# An antibody Fv against a Maritalea N-acetyltransferase domain

The binder covers a surface of strands and loops, with acidic side chains on one side, projecting arginines, and a stretch of small or nonpolar residues and exposed backbone near the C-terminus. This surface belongs to an N-acetyltransferase domain-containing protein from Maritalea, and the sequence used may be just one domain of it.

Target: MLIRRTRADDVSGLKAMLQQVWHQTYAPFLGRARVDQLTTMWHTPEKQAAETTAENCVSLVAENIDDIVGHALVADEGEGHLHLRRLYLQATYHGHGVGAQLLNAALSAFPQGRSVRLEVYENNARAVAFYRAQGFAVCEKLRDEFADDELYEFRMIKAL

Starting Fv: VH: QVQLVQSGAEVKKPGASVKVSCKASGYSFLEHYMHWVRQAPGQRLEWMGDILPFYGKTGYNQKFKGRVTITRDTSASTAYMELSSLRSEDTAVYYCARSETFGIASWGQGTLVTVSS VL: DIVMTQSPLSLPVTPGEPASISCRSRQSLQSSFGINYLAWYLQKPGQSPQLLIYKASNRASGVPDRFSGSGSGTDFTLKISRVEAEDVGVYYCFQSFKLPYTFGGGTKLEIK

Backbone model:
């Protein structure tokens, strides 16, 4: 398992992996059509390519041989207040510490980091449990303004 | 509108302690570092330390370690800075200030602390 | 501690003319991703400091476009293209790269 920076030529493989993981993770409570809509809107090749060179971001992939199996995106939003924008891992790699390794690699790219926040659906119990084990705690519960149903996200924070 | 409202001016004798409060409103108090900065008469601004209110985690300038304690009351959205063993050199205006994107953008009105024998 | 040195210490300016303030840090303030953790503040007489510039070159909300910042690493400059009476005060550079955070010594801008 290799953790490395995302390259521009990874973008198609990354898009495919994210679509698969998003469907596995979110379709049970968002529905398949909604996941397709969101992945089309937010996982564009232009956005993913821009993230590989963005001044304040670190984009990483976890690679097994020729396959992208995981991804992390962390941004510094000012004075070391970091935002974990994405952390995804294919289900077959869960429970082997890869998620923690990927998270820690992304955070270590910001030695000035003072805190990190994230948003995660309350219905995503596996991710919530993972983040709690990594030292995050819920500081706020937010309604997802883009959902037709009443869906809620947790905002979680960790001091670094 | 972000507001940081500090407690009033204080006059202290050497050896005493002072505790300055900073009540925050207009933003999520728990998620943002609150900084304490002082300015002695005619001198530069000097960063003293900060706190992340959700965890109560503090960072201090070593110049003040042992004399400064930064705390908060999460239910009151209020941060505190206590400076002990006061000396005449500690006469200054003390500011609380909140972090924003890549900077300290919101400042309290300042609290003058005068230390005189 | 990262020592921050400003020049000049005093800057008398005729209204309408440009002004330039230098800030040097003893250590680089630039992250491995090219972000410069350098800010500029103005403290007007009797007031709290106000943020002018962050990340060396970005104007804070509400700051007039006559203010601009530049530089990277250890050398930074604040420029005012046309000084106005309301610009009087003390200008400070500030680093948030490494704890403890530190300010420069200040540059007092005055109208001639």
């Amino acid at each position: 398992m290799l953790i490395r920076r995302t390259r521009a030529d990874d973008v198609s493989g990354l898009k495919a992996m994210l679509q698969q993981v998003w469907h596995q993770t979110y379709a049970p409570f968002l529905g398949r059509a909604r996941v397709d809509q969101l992945t089309t809107m937010w996982h564009t090749p232009e956005k993913q390519a821009a993230e590989t060179t963005a001044e304040n971001c670190v984009s990483l992939v976890a690679e097994n041989i020729d396959d992208i199996v995981g991804h992390a995106l962390v941004a510094d939003e000012g004075e070391g207040h970091l935002h974990l924008r994405r952390l995804y891992l294919q289900a077959t790699y869960h429970g082997h510490g890869v998620g923690a390794q990927l998270l820690n690699a992304a955070l270590s790219a910001f030695p000035q980091g003072r805190s990190v926040r994230l948003e995660v659906y309350e219905n995503n119990a596996r991710a919530v449990a993972f983040y709690r084990a990594q030292g995050f705690a819920v500081c706020e519960k937010l309604r997802d303004e883009f959902a037709d149903d009443e869906l809620y996200e947790f905002r979680m924070i960790k001091a670094l | 509108q972000v507001q940081l409202v500090q407690s009033g001016a204080e006059v202290k004798k050497p050896g005493a302690s002072v505790k300055v409060s900073c009540k925050a409103s207009g933003y999520s108090f728990l998620e943002h570092y609150m900084h304490w900065v002082r300015q002695a008469p005619g001198q530069r601004l000097e960063w003293m330390g900060d706190i992340l209110p959700f965890y109560g985690k503090t960072g201090y300038n070593q110049k003040f370690k042992g004399r400064v304690t930064i705390t908060r009351d999460t239910s009151a959205s209020t941060a505190y800075m206590e400076l002990s063993s006061l000396r005449s050199e500690d006469t200054a205006v003390y500011y609380c200030a909140r972090s924003e994107t890549f900077g300290i953008a919101s400042w309290g009105q300042g609290t003058l602390v005068t230390v005189s024998s | 501690d990262i020592v921050m040195t400003q020049s000049p210490l005093s800057l008398p300016v005729t209204p309408g003319e440009p002004a330039s303030i230098s800030c040097r840090s003893r250590q680089s303030l630039q992250s491995s991703f090219g972000i410069n953790y350098l800010a500029w503040y103005l403290q007007k007489p009797g007031q709290s400091p106000q943020l002018l510039i962050y990340k060396a070159s970005n104007r804070a909300s509400g700051v007039p476009d006559r203010f601009s910042g530049s530089g990277s690493g250890t050398d930074f400059t604040l420029k005012i293209s046309r000084v106005e009476a309301e610009d009087v005060g003390v200008y400070y550079c500030f680093q948030s790269f490494k704890l403890p955070y530190t300010f420069g010594g200040g540059t007092k801008l005055e109208i001639k």

Binder residues are marked HC (heavy chain) or LC (light chain), and unmarked residues are the target's. Numbering runs sequentially along each chain rather than following an antibody scheme. Every structure and every effect on binding described here comes from computation, not experiment. Each variant is built on, and compared with, the best design so far, called the reference.

## Gln112 and the C-terminal strand

LC F97Q puts a polar amide in place of a CDR-L3 ring that rests against Gln112. The change seems to hurt predicted binding badly, and the model cannot place the variant with confidence. A flat ring may offer Gln112 a firmer surface than a flexible glutamine does.

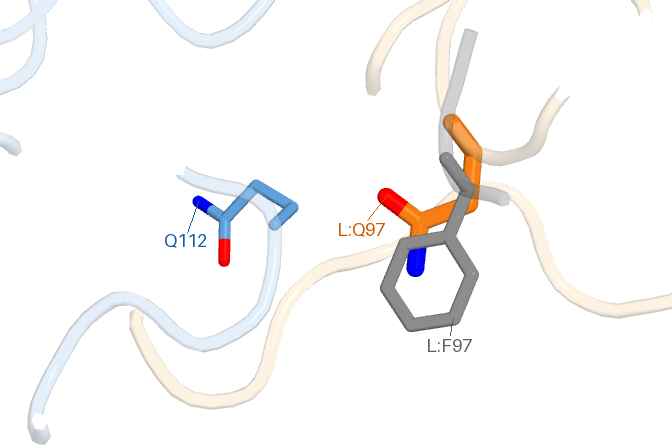
LC F97Q beside Gln112, with the old side chain gray, the new one orange and target residues blue. Here and below, any dashes link polar atoms that lie close in one sampled model; some don't hold up in repeat predictions, and the text doesn't count them.

HC L52R brings a long, positive side chain into CDR-H2, where leucine packs against Ala159. Taken alone, this variant may well bind far less tightly than the reference, according to the prediction. No reliable pose emerges. Arginine is plausibly too large and too charged for a nonpolar contact close to Arg114.

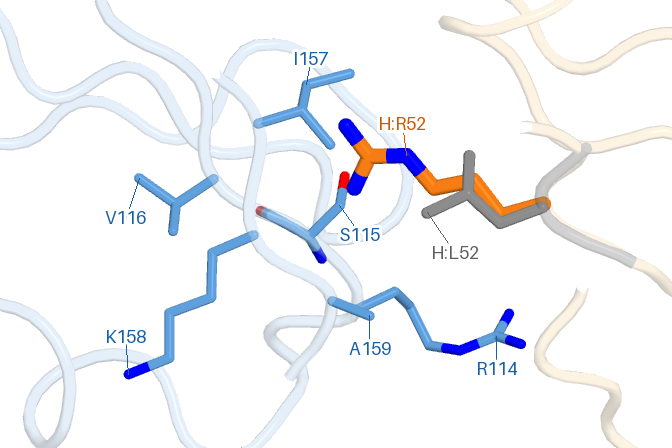
HC L52R laid onto the reference pose, with Arg114, Ser115 and Ile157 through Ala159.

HC Tyr55 lies along Ile157, Lys158 and Ala159 and hydrogen-bonds to the backbone of Gly135, Ala137 and Ile157. The binder is altered by HC Y55K, and its predicted grip is greatly loosened. The docking becomes uncertain. Lysine probably cannot reproduce a hydroxyl held against the backbone by a rigid ring.

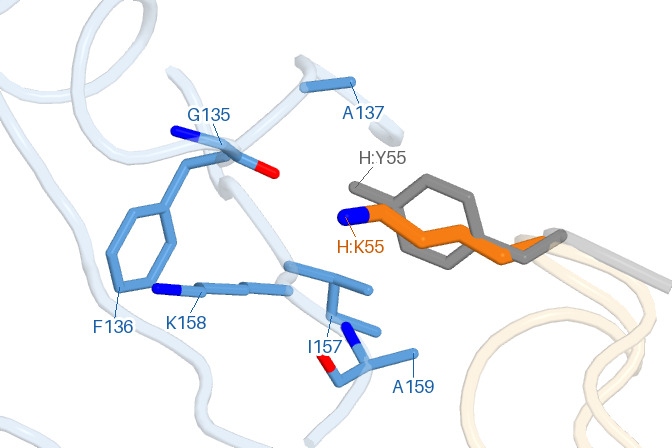
HC Y55K laid onto the reference pose, with Gly135 through Ala137 and Ile157 through Ala159.

## Arg114, Glu79 and Arg155

LC Y101D swaps a CDR-L3 tyrosine, hydrogen-bonded to Arg114, for a short acid. With this substitution, predicted binding suffers heavily, and no arrangement of the complex is convincing. Aspartate can pair with arginine, but here it may fall short while bringing negative charge toward Glu79.

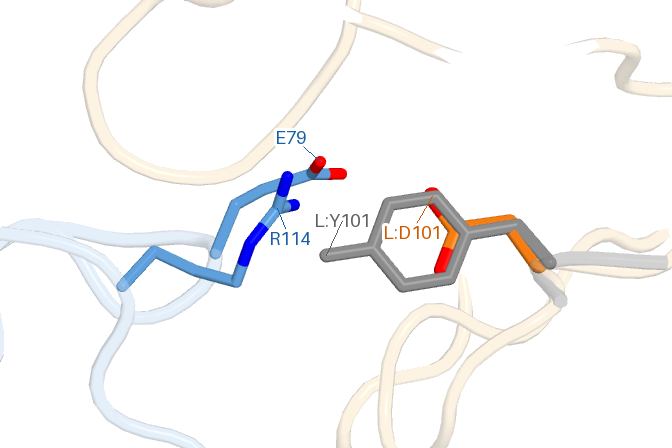
LC Y101D with Glu79 and Arg114.

HC I104L moves a side-chain branch in CDR-H3, at a residue whose backbone hydrogen-bonds to Glu79. The change seems to help predicted binding greatly, and the variant becomes the reference.

Leucine itself only grazes Glu79, without that bond. Elsewhere, HC Ser28 gains a hydrogen bond to Glu140, HC Leu52 packs against Ile157, and HC Ser99 against Glu79. HC Glu31 leaves Cys139 and the like-charged Glu140, while HC Tyr55 loses its bond to Ala137. The benefit therefore looks indirect: removing a branch next to the backbone may let the heavy chain settle differently.

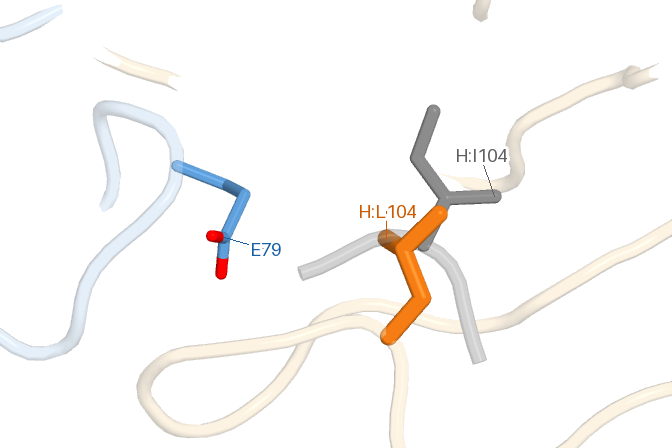
HC I104L beside Glu79.

HC E31L makes a CDR-H1 position nonpolar, where glutamate packs against Arg155 and forms a salt bridge with it. On its own, this variant is expected to bind less tightly than the reference. Leucine touches Cys139, Arg155 and Ile157, but the salt bridge goes. So do the bonds from HC Ser28 to Glu140 and HC Phe102 to Glu77, and LC Tyr101's packing on Glu79. Extra nonpolar contact apparently does not repay depriving Arg155 of a polar partner here.

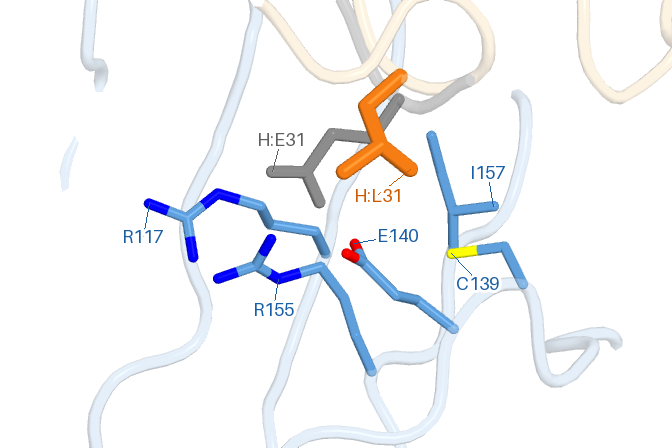
HC E31L with Cys139, Glu140, Arg155 and Ile157.

## The stretch from Asp76 to Glu79

HC Phe102, in CDR-H3, covers Asp76, Glu77 and Gly78, and its backbone hydrogen-bonds to that of Glu77. The binder is altered by HC F102L, and its modelled hold weakens sharply. The variant finds no trustworthy pose. Glycine leaves the main chain exposed, and a flat ring probably lies across it better than a forked side chain.

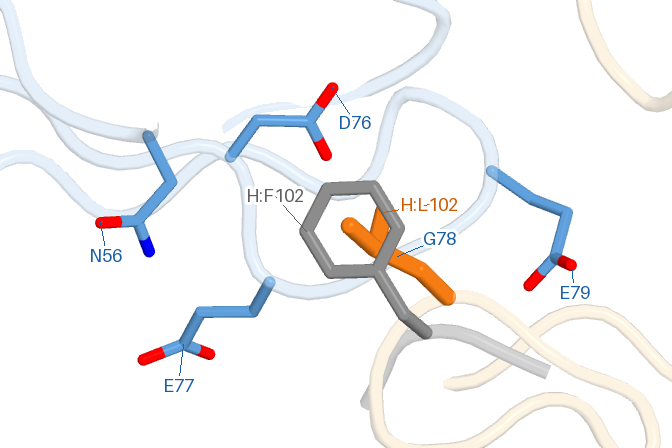
HC F102L with Asn56 and Asp76 through Glu79.

HC F102H offers the same three target residues a smaller, more polar ring. Here predicted binding suffers severely, again without a dependable pose. Aromatic character alone seems insufficient, so phenylalanine's size and nonpolar face may both matter.

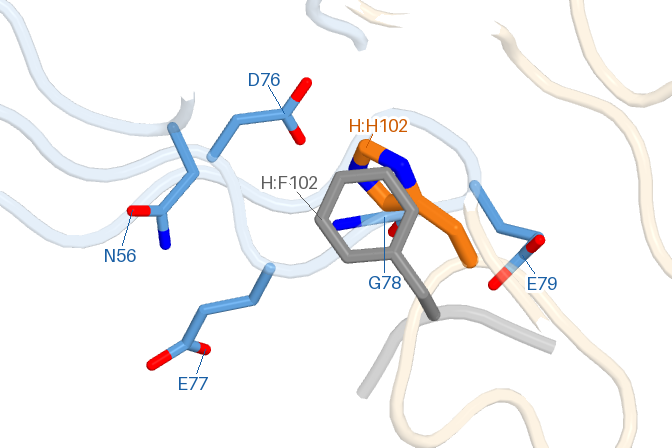
HC F102H laid onto the reference pose, with Asn56 and Asp76 through Glu79.

LC Y101I replaces the tyrosine that now packs against Glu79 as well as bonding to Arg114. The change appears to hurt considerably in the model. Isoleucine keeps no consistent contact with the target. HC Ser99 also loses its packing on Glu79, and LC Tyr37 its packing and hydrogen bond with Gln112. Like aspartate, isoleucine probably lacks the reach to serve both Glu79 and Arg114.

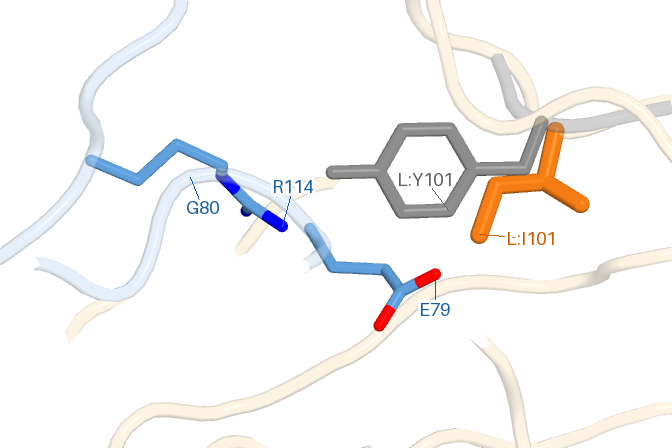
LC Y101I with Glu79, Gly80 and Arg114.

## Along Arg155 to Ala159

HC Y55F removes only the hydroxyl from a tyrosine that packs on Ile157 through Ala159 and still bonds to the Ile157 backbone. By itself, this variant is predicted to bind far more weakly than the reference.

The ring keeps its packing and adds Ala137, but the hydrogen bond is gone. HC Glu31 returns toward Glu140, the HC Ser28–Glu140 and HC Phe102–Glu77 bonds break, and LC Tyr101 stops packing on Glu79. Together with the lysine result, this suggests that a precisely placed hydroxyl helps align the whole interface.

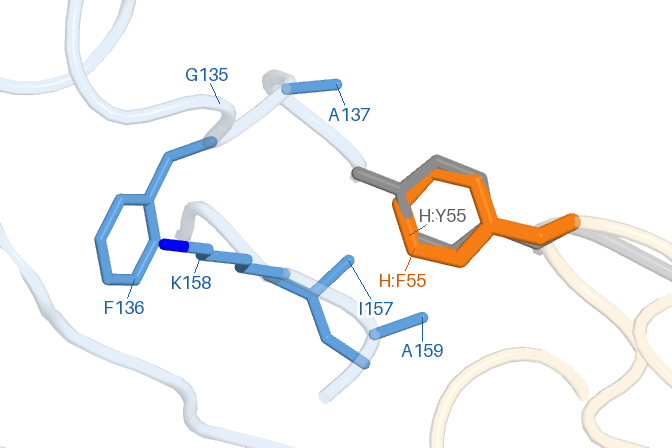
HC Y55F with Gly135 through Ala137 and Ile157 through Ala159.

The binder is altered by HC E31S, which exchanges the glutamate salt-bridged to Arg155 for a small, neutral residue. Its computed grip is tightened, and this variant becomes the reference. Serine hydrogen-bonds to Arg155, and HC His35 gains packing against Glu79. Unlike leucine, serine remains a polar partner for the arginine, and unlike glutamate, it brings no negative charge to the neighborhood of Glu140. That combination may explain the gain.

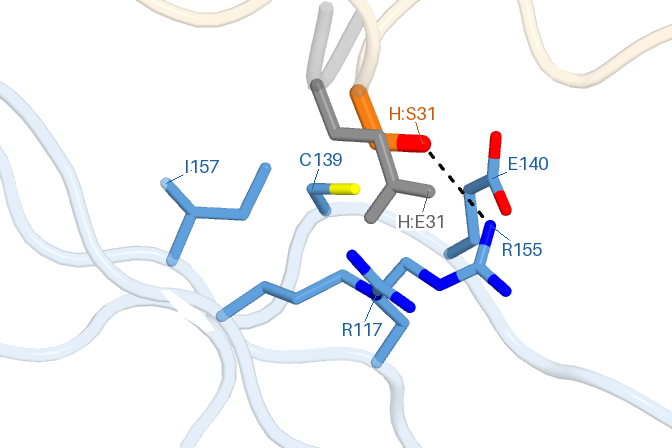
HC E31S with Cys139, Glu140, Arg155 and Ile157.

## Packing at Arg114 and Cys139

LC L99S shortens a CDR-L3 leucine that leans against Arg114. As for predicted binding, it suffers greatly. Serine makes no lasting target contact, and both HC His35 and LC Tyr101 lose their packing on Glu79. Arginine has a long hydrocarbon stem, and leucine may steady it in a way serine cannot.

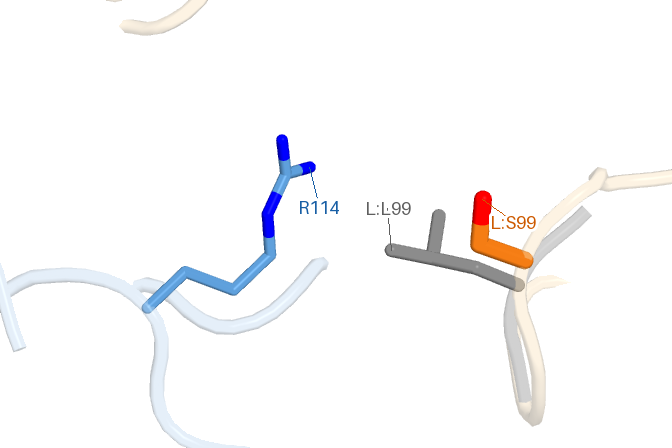
LC L99S beside Arg114.

HC F54V shrinks the CDR-H2 side chain that spans Ala137, Val138, Cys139 and Ile157. The change seems to do major harm to modelled binding, and leaves the pose unresolved. Valine is nonpolar too, but is probably too short to cover a patch spread over two strands.

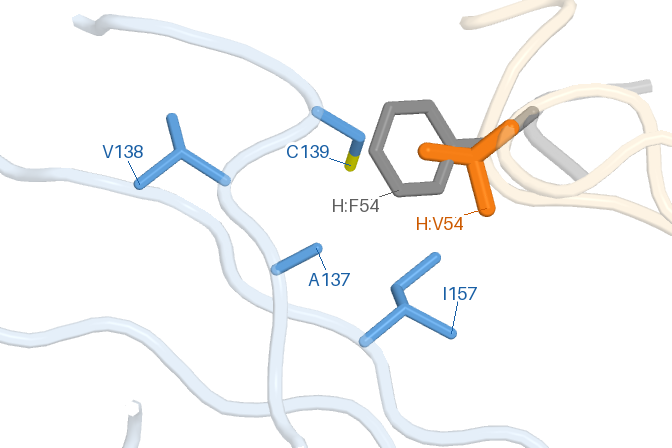
HC F54V with Ala137 through Cys139 and Ile157.

LC Y101E tries a longer acid in place of the tyrosine touching Glu79 and Arg114. Taken alone, this variant may well bind much less tightly than the reference, and its predicted placement is unreliable. Repulsion from Glu79 could contribute. Since uncharged isoleucine also fares poorly, however, the likelier shared cause is loss of the ring and its hydroxyl.

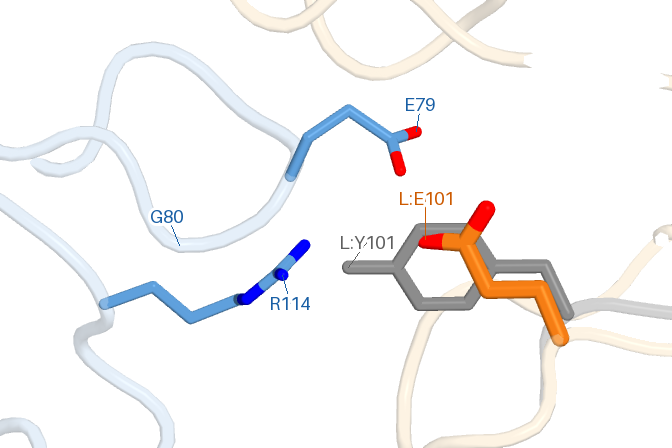
LC Y101E with Glu79, Gly80 and Arg114.

## The acidic side near Glu55 and Glu77

LC Lys55, in CDR-L2, only brushes the target's Glu55 and Asn56. The binder is altered by LC K55L, and its expected grip is loosened substantially. Leucine packs against Asn56, LC Ile35 reaches Phe110, and HC Tyr33 bonds to the Arg114 backbone. Meanwhile, HC Phe102 loses Gly78, and LC Ser96 loses its bond to Glu79. These mixed changes do not readily explain so large a drop. Lysine's charge may attract this acidic region even without close contact.

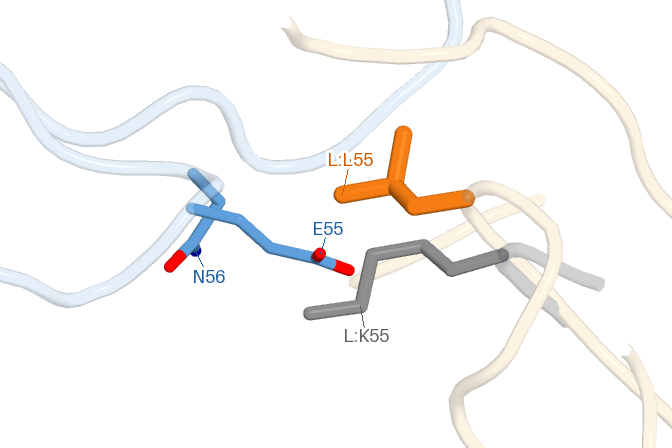
LC K55L with the target's Glu55 and Asn56.

HC F102I puts a branched aliphatic residue in place of the ring lying over Asp76 through Gly78. In this case, predicted binding falls steeply. Isoleucine hardly reaches Glu77 and loses the backbone bond, although LC Tyr101 gains one to the Glu79 backbone. As with leucine and histidine, the likely shortfall is the lack of a broad nonpolar face.

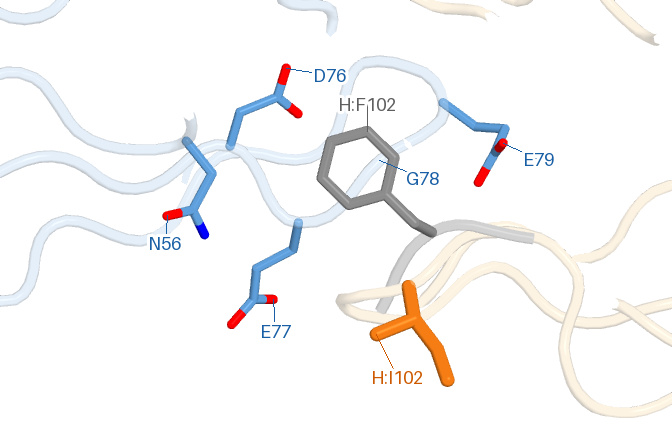
HC F102I with Asn56 and Asp76 through Glu79.

## The interface as a whole

The best design carries HC E31S/I104L. It is predicted to bind far better than the starting Fv, and its interface is modelled with confidence.

Final Fv: VH: QVQLVQSGAEVKKPGASVKVSCKASGYSFLSHYMHWVRQAPGQRLEWMGDILPFYGKTGYNQKFKGRVTITRDTSASTAYMELSSLRSEDTAVYYCARSETFGLASWGQGTLVTVSS VL: DIVMTQSPLSLPVTPGEPASISCRSRQSLQSSFGINYLAWYLQKPGQSPQLLIYKASNRASGVPDRFSGSGSGTDFTLKISRVEAEDVGVYYCFQSFKLPYTFGGGTKLEIK

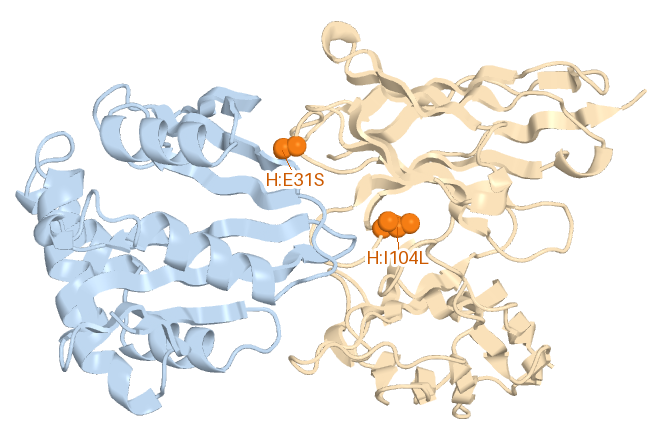
The final complex, with the target pale blue, the binder pale orange and the side chains that differ from the start as orange spheres.

The predictions favor large aromatic side chains at the main contacts: HC Phe54 across Ala137 through Cys139 and Ile157, HC Phe102 over Asp76 through Gly78, and LC Phe97, tested only in the starting design, by Gln112. They favor tyrosine at HC 55, where the hydroxyl bonds to the Ile157 backbone, and at LC 101, between Glu79 and Arg114. Arg114 also meets LC Leu99 and forms a salt bridge with HC Asp50, a position left untested.

Around these contacts, the predictions prefer a small, neutral hydrogen-bonding residue at HC 31 facing Arg155, leucine over isoleucine at HC 104, and lysine over leucine at LC 55. They argue against shrinking the aromatic residues or LC Leu99, removing the HC Tyr55 hydroxyl, and placing arginine at HC 52, leucine at HC 31 or an acid at LC 101.